# Mutating a nanobody against an archaeal exosome protein

Target, an exosome protein from Archaea (possibly a single domain): MNDKIEITVDAIVHATEDISKIFQAFEILELQEDDFTINETTGHFDNPIVMLNAKIVKKQALNFLKRLIELLPQEQIDELIDEIEERTVDSRFHMRLDKQELVKGNVTISEKDTIKLKIHTPIYNKKDTVKTFTEIFQIAN

Starting nanobody (VHH), numbered sequentially rather than by an antibody scheme: QLQLVESGGGLVQAGGSMRLSCAASRNVNLEKMGWHRQAPGKQRELVAKIILSLPSYADSVKGRFTISRDNTKNTVYLQMNSLKVEDTAVYYCAAYSYSLKESYWGQGTQVTVSS

The two are predicted to dock like this:
């Protein structure tokens, strides 16, 4: 496993949501509140929104990946592996988790109201992209 | 050496209202500010917090307490309405800077609710 793995985690918290429950949800993936930076902006209708950003490297990135893979349904892991080429841009693999399911304690892929993950690792030759991310998603095996 | 200074505590009758204030001694970016309380013989508990503009409350105070902040004064407020005897405690201001990864605490202010 390449120890140069870098993961970015991005989420939006709307004014109607409980930010404490969002931070608690991230603990399932072993992220703590103080792993994040935060910013506020305005969304539609001038409602405030808070953007959560974390950048995870080294041992923490490996631990996050192991936990993510342990908790994802196997059929979703298989889908991610099948989709590596279409999800990878500039050596970064893109995926999204269901935010509301994470608040309930469940880790699952979604395309709506999501937590965005980008997994980066050095890939010196593009032909190695599928092999590299396949090995990452098989880390718990 | 940032200091948080609480004010506004004291004695109040049950059913009454009180407003606490907490001012930071330096202009530091304190994205998270809030209030904890500790009653005699009890553990300190979170009462309310505000992260940027997003408030959060303990269940025991929802609907009765309102947290707000004035960023121009580096000050957080706790408006306490419909006070009960069980709200009697020392109230502590707390803050956290995400950019500095540092927590700060005030020395506390006594709130006493008499029946």
């Amino acid at each position: 496993m390449n120890d140069k793995i870098e993961i970015t985690v991005d989420a939006i918290v709307h004014a109607t949501e409980d930010i404490s429950k969002i931070f608690q949800a991230f603990e399932i993936l072993e992220l703590q509140e103080d792993d994040f930076t935060i910013n506020e902006t305005t969304g539609h209708f001038d409602n405030p929104i808070v953007m959560l950003n974390a950048k995870i490297v080294k041992k923490q990135a490996l631990n996050f990946l192991k936990r993510l893979i342990e908790l994802l349904p196997q059929e979703q892991i298989d889908e991610l592996i099948d989709e590596i080429e279409e999800r990878t841009v500039d050596s970064r693999f893109h995926m999204r988790l269901d935010k509301q399911e994470l608040v309930k304690g469940n880790v699952t892929i979604s395309e709506k109201d999501t937590i965005k993950l980008k997994i980066h690792t050095p890939i010196y030759n593009k032909k190695d992209t599928v092999k590299t991310f396949t090995e990452i998603f098989q880390i718990a095996n | 050496q940032l200091q948080l200074v609480e004010s506004g505590g004291g004695l109040v009758q049950a059913g009454g209202s009180m407003r606490l204030s907490c001012a930071a001694s330096r202009n530091v970016n304190l994205e998270k500010m809030g209030w904890h309380r500790q009653a005699p013989g009890k553990q300190r508990e979170l009462v309310a917090k505000i992260i940027l503009s997003l408030p959060s409350y303990a269940d025991s105070v929802k609907g009765r307490f309102t947290i707000s902040r004035d960023n121009t004064k580096n000050t957080v407020y706790l408006q306490m309405n419909s006070l009960k005897v069980e709200d009697t405690a020392v109230y502590y201001c707390a803050a956290y800077s995400y950019s500095l990864k540092e927590s700060y605490w005030g020395q506390g202010t006594q709130v006493t609710v008499s029946s």

All structures and binding effects here are computed predictions, not measurements.

## Design 1

Arginine in place of the binder's Lys32: predicted binding deteriorates versus the parent, here the starting nanobody. Lys32, in CDR1, forms a salt bridge with target Glu33. Arginine keeps the charge, yet the mutant has no reliable bound structure, so a positive charge alone appears insufficient. The parent stays.

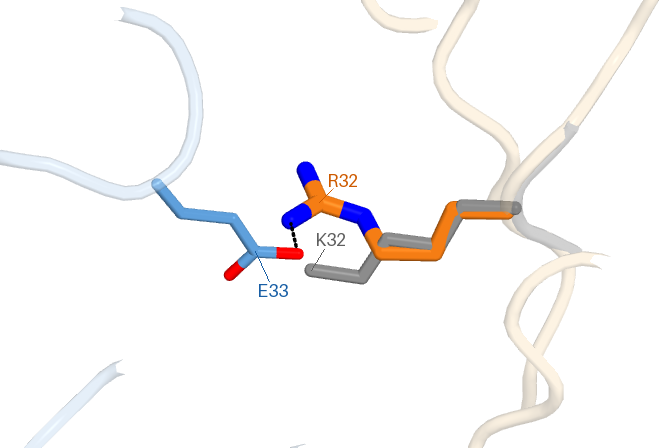
Arginine (orange) in place of Lys32 (gray), with target Glu33 (blue). These views use one predicted model apiece and draw its polar contacts as dashes; some don't hold up in repeat predictions, and the text doesn't count them.

## Design 2

Introduced into the parent, phenylalanines in place of Leu54, Tyr96 and Tyr98 produce a predicted loss in binding. Leu54 in CDR2 rests against target Val13, Ala15 and Val50. In CDR3, Tyr96 meets target Asp34, while Tyr98 touches target Phe23, Glu33 and Ile38 and hydrogen-bonds to Glu33. The mutant cannot be placed with confidence, and the larger side chain at 54 cannot be judged apart from the two missing hydroxyls. None is kept.

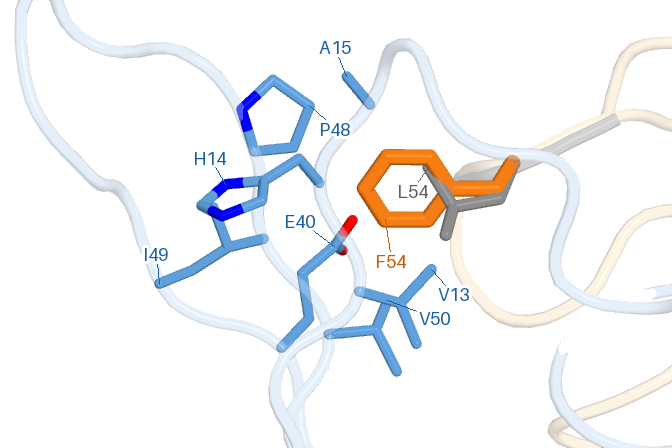
Phenylalanine in place of Leu54, overlaid on the parent's pose near target Val13, Ala15 and Val50.

## Design 3

Per the model, leucine in place of Ser53, tyrosine in place of Leu54 and glutamine in place of Ser56 probably lower affinity sharply. In the parent's CDR2, Ser53 hydrogen-bonds to target Glu40 and Ser56 grazes target Asp18 and Ser20. Leucine's side chain cannot hydrogen-bond, and three larger residues may crowd the loop, though no dependable structure confirms this. The parent stays.

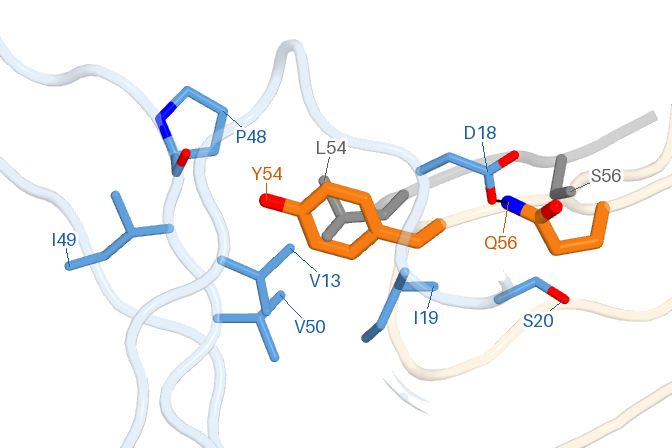
Tyrosine in place of Leu54 and glutamine in place of Ser56, with target Val13, Asp18, Ile19, Ser20 and Val50.

## Design 4

Glutamine in place of Ile51, arginine in place of Ser56 and aspartate in place of Tyr98: predicted binding deteriorates greatly. Ile51 in CDR2 leans on target Ile19, and Tyr98 covers target Phe23 and Ile38. The new arrangement is uncertain, but making both residues more polar, with an acid near target Glu33, is a plausible cost. All three mutations are dropped.

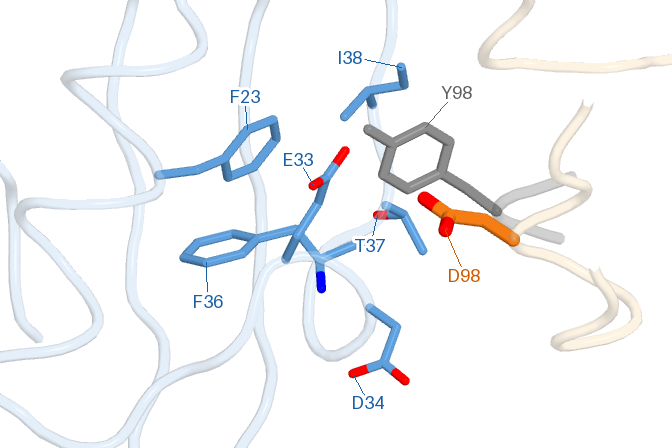
Aspartate in place of Tyr98, overlaid on the parent's pose near target Phe23, Glu33 and Ile38.

## Design 5

Introduced together, arginine in place of Lys32, threonine in place of Ser56 and phenylalanine in place of Tyr96 produce a loss in computed binding. These conservative mutations affect residues facing target Glu33, Asp18 and Ser20, and Asp34, respectively. No trustworthy complex emerges. The result resembles that of Arg32 alone, so the other two apparently fail to rescue it. The parent stays.

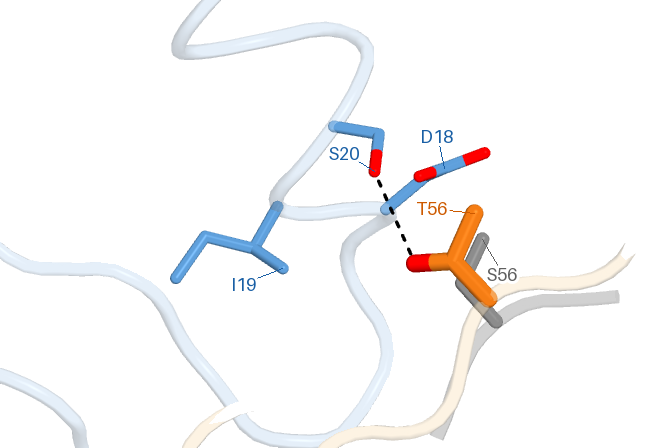
Threonine in place of Ser56, with target Asp18, Ile19 and Ser20.

## Design 6

Per the model, glutamine in place of Lys32, phenylalanine in place of Ser53 and arginine in place of Tyr96 probably lower affinity by a wide margin. The mutations remove the charge that pairs with target Glu33 and the hydroxyl that bonds to target Glu40, and replace the ring beside target Asp34. With the binding mode unresolved, no single cause can be assigned. None is kept.

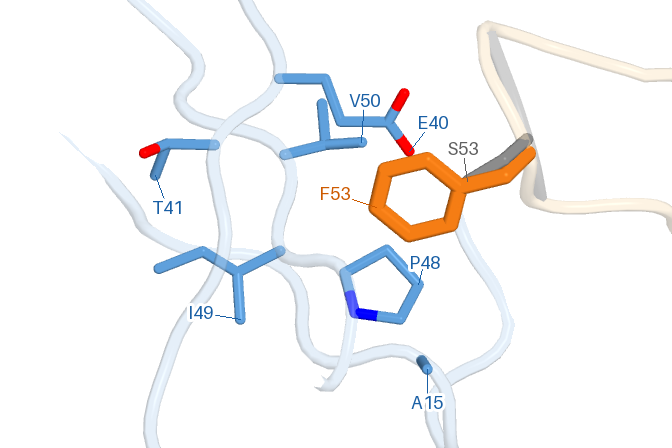
Phenylalanine in place of Ser53, overlaid on the parent's pose near target Ala15, Glu40 and Val50.

## Design 7

Arginine in place of Lys32, tryptophan in place of Leu54 and phenylalanine in place of Tyr96: predicted binding improves over the parent. Arg32 forms salt bridges with target Glu33 and Asp34, where lysine reaches only Glu33. Trp54 keeps leucine's contacts with target Val13 and Val50, trades Ala15 for Ile19, and hydrogen-bonds to the backbone of target Glu17. Phe96 lies against target Asp34, as tyrosine does.

Elsewhere, binder Lys49 exchanges its hydrogen bond with target Ser20 for a salt bridge with Glu33. Binder Tyr98 gains contact with target Phe36, and binder Lys101 bonds to the backbone of target Asp35. Binder Leu52 loses target Asn39, and Ser53 its bond to target Glu40.

Design 5 also carries Arg32 and Phe96, which points toward Trp54, whose indole offers both a broad nonpolar face and a hydrogen-bond donor. It is not isolated, however, so the gain belongs to the trio. This design becomes the parent.

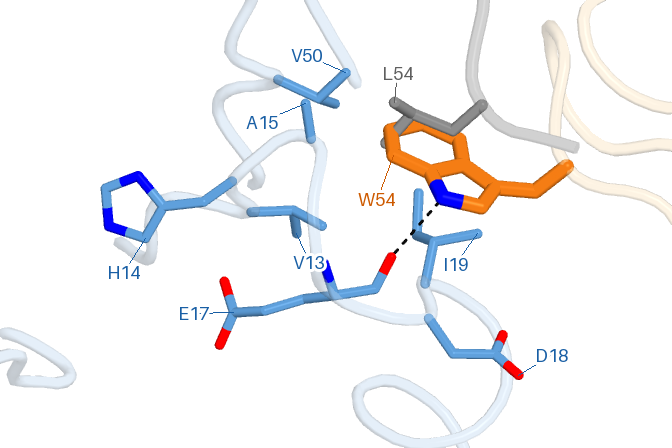
Tryptophan in place of Leu54, with target Val13, Glu17, Ile19 and Val50.

## Design 8

Introduced into the new parent, histidine in place of Arg32 produces a large predicted loss in binding. The mutant finds no convincing fit. Histidine is shorter and mostly neutral, so it probably cannot sustain the salt bridges with target Glu33 and Asp34. Arg32 stays.

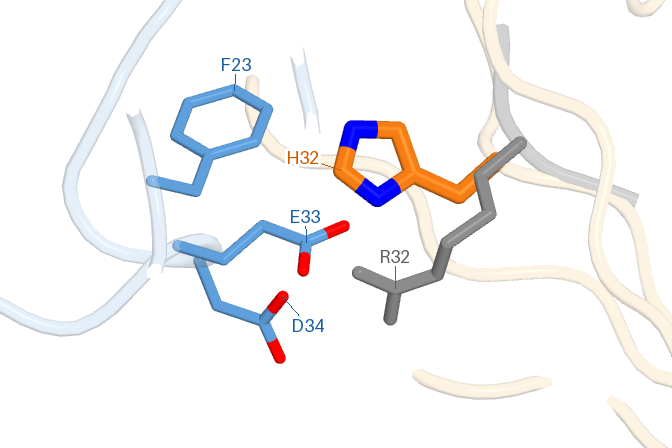
Histidine in place of Arg32, overlaid on the parent's pose near target Phe23, Glu33 and Asp34.

## Design 9

Per the model, phenylalanine in place of Tyr98 probably boosts affinity. The ring still meets target Phe23, Glu33 and Ile38, but gives up the Phe36 contact and the hydrogen bond to Glu33. Binder Trp54 meanwhile gains target Asp18 and loses Val13. The hydroxyl may be dispensable at this partly nonpolar spot now that binder Arg32 and Lys49 both pair with target Glu33. Design 2 includes the same mutation, but with other changes and a different parent. Phe98 is carried forward.

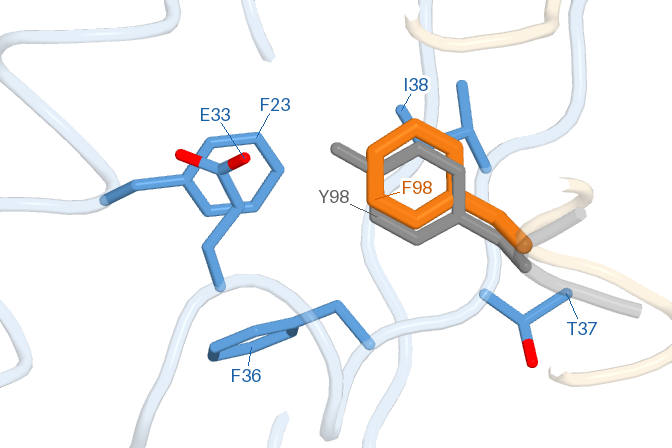
Phenylalanine in place of Tyr98, with target Phe23, Glu33, Phe36 and Ile38.

## Design 10

Phenylalanine in place of Trp54, with tyrosines in place of Phe96 and Phe98: modelled binding deteriorates steeply. The parent's Trp54 lies along target Thr16 to Ile19 and bonds to the Glu17 backbone. Phenylalanine is smaller and lacks that donor, while the tyrosines restore hydroxyls near target Asp34 and Glu33, one undoing Design 9. Any of these may contribute, as the mutant's placement is unclear. The parent stays.

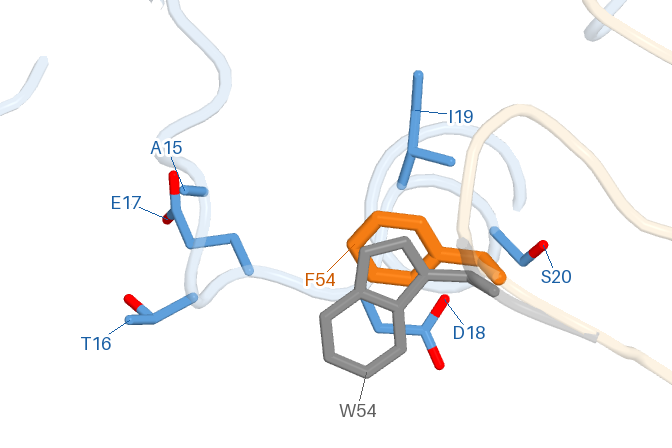
Phenylalanine in place of Trp54, overlaid on the parent's pose near target Thr16, Glu17, Asp18 and Ile19.

## Design 11

Introduced into the parent, threonine in place of Ser56 produces a predicted gain in binding. Serine has no lasting target contact in this parent, and threonine only brushes target Ser20, so the contacts do not explain the gain. Thr56 is carried forward.

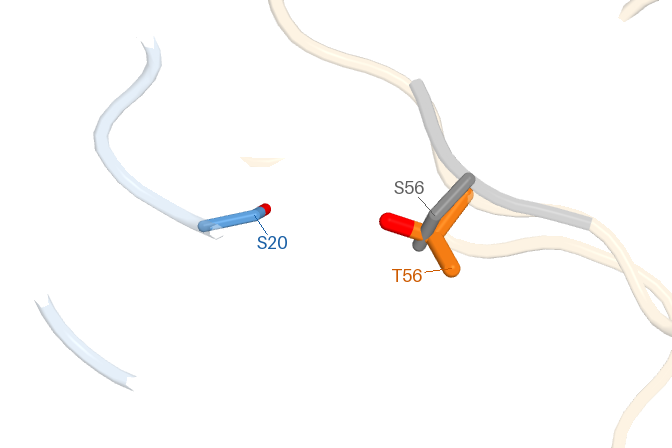
Threonine in place of Ser56, with target Ser20.

## Design 12

Per the model, tyrosines in place of Arg32 and Phe98, with phenylalanine in place of Ser99, probably lower affinity severely. The charge facing target Glu33 and Asp34 disappears, the hydroxyl returns at 98, and a bulky ring replaces a CDR3 serine that skims target Thr37. Losing the salt bridges is a likely cost, but the effects are not separated and the complex is poorly defined. None is kept.

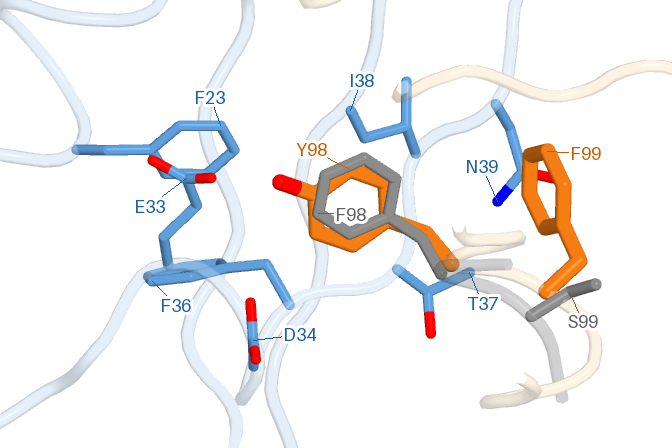
Tyrosine in place of Phe98 and phenylalanine in place of Ser99, overlaid on the parent's pose near target Phe23, Glu33, Thr37 and Ile38.

## Design 13

Proline in place of Arg32, asparagine in place of Ser99 and glutamate in place of Lys101: predicted binding deteriorates greatly. Lys101 in CDR3 hydrogen-bonds to the backbone of target Asp34, Asp35 and Phe36. A glutamate side chain cannot donate such bonds and may be repelled by this acidic stretch, while proline removes Arg32's salt bridges. No reliable structure is available to check either inference. The parent stays.

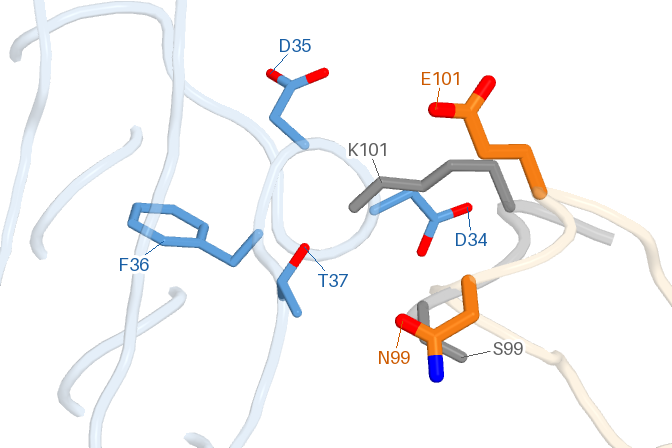
Glutamate in place of Lys101 and asparagine in place of Ser99, overlaid on the parent's pose near target Asp34 to Thr37.

## Design 14

Introduced alone, glutamine in place of Ser99 produces a loss in modelled binding. Serine's light touch on target Thr37 gives way to no persistent contact. Three other contacts vanish: binder Leu30 with target Glu40, binder Leu52 with target Val50, and binder Phe98 with target Thr37. The longer side chain may shift how the loops sit. Ser99 stays.

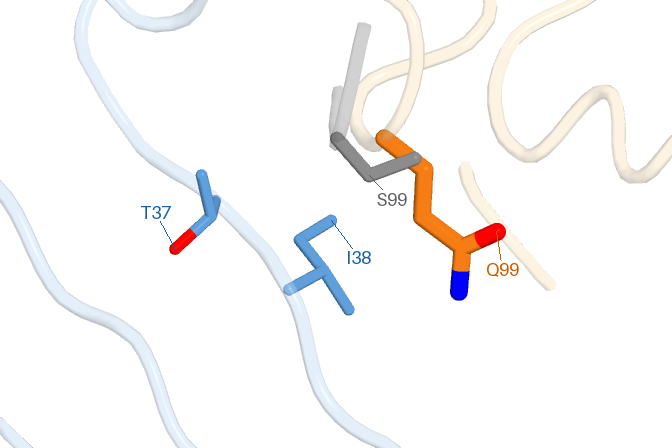
Glutamine in place of Ser99, with target Thr37 and Ile38.

## Design 15

Per the model, tyrosine in place of Arg32 probably lowers affinity sharply. The mutant settles into no clear binding mode, and this one mutation from Design 12 suffices for a large loss. As with histidine, an uncharged ring seems a poor partner for target Glu33 and Asp34. Arg32 stays.

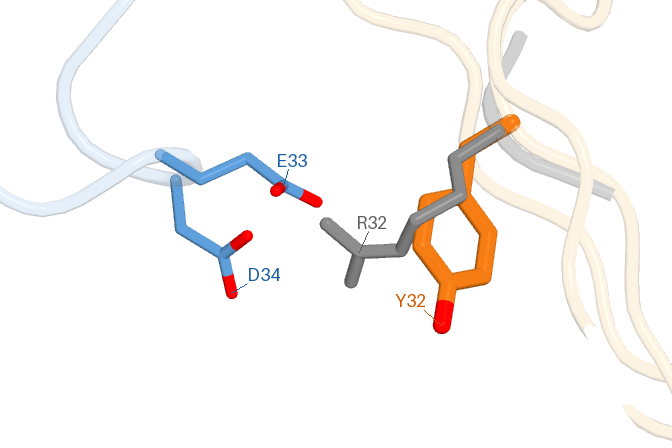
Tyrosine in place of Arg32, overlaid on the parent's pose near target Glu33 and Asp34.

## Design 16

Arginine in place of Phe96: predicted binding holds roughly steady versus the parent. Arginine keeps the contact with target Asp34 and adds a salt bridge and a backbone hydrogen bond to it. Binder Glu31 and Leu52 gain contacts with target Ile38 and Glu40, respectively. However, binder Lys101 loses its bond to target Asp34, binder Phe98 and Leu30 lose target Glu33 and Glu40, and binder Glu31 nears the like charge of Glu40. These changes plausibly cancel. Phe96 stays.

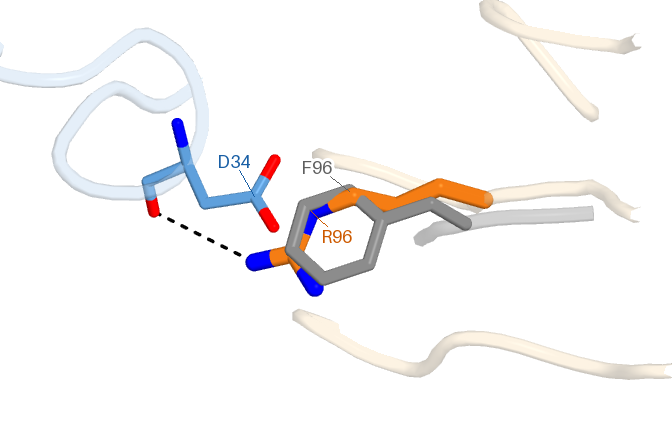
Arginine in place of Phe96, with target Asp34.

## The final design and what the target wants

The best overall is Design 11: QLQLVESGGGLVQAGGSMRLSCAASRNVNLERMGWHRQAPGKQRELVAKIILSWPTYADSVKGRFTISRDNTKNTVYLQMNSLKVEDTAVYYCAAFSFSLKESYWGQGTQVTVSS

It carries Arg32, Trp54, Thr56, Phe96 and Phe98 and is predicted to bind far better than the start, with moderate confidence in the modelled interface.

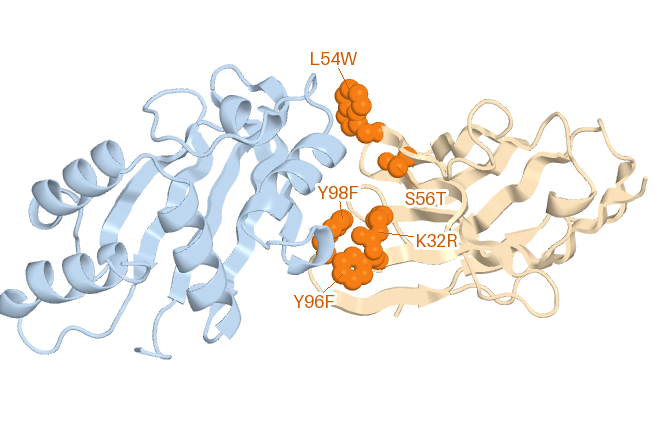
The final complex, with the target pale blue, the binder pale orange and side chains that differ from the start as orange spheres.

The predictions favor long, positive side chains facing the target's acidic stretch. Binder Arg32 pairs with target Glu33 and Asp34, binder Lys49 with Glu33, and binder Lys101 with the backbone of Asp34 to Phe36. Context matters, since arginine at 32 is unfavorable alone in the starting nanobody and enters only alongside Trp54 and Phe96.

They also favor aromatic and nonpolar packing: tryptophan at 54 along target Thr16 to Ile19, bonding to the backbone, and phenylalanine rather than tyrosine at 98 against target Phe23 and Ile38. Binder Ile51 and Leu52 together cover target Ile19, Phe23 and Val50, and binder Leu30 meets target Glu40, though none is tested alone. Binder position 96 accepts phenylalanine or arginine, while the margins suit small residues, threonine at 56 and serine at 99.

The predictions argue against histidine or tyrosine at binder position 32 and glutamine at 99. On the weaker evidence of combined mutations, they also disfavor acids at 98 or 101, phenylalanine or tyrosine at 54, glutamine at 51 and bulky residues at 53.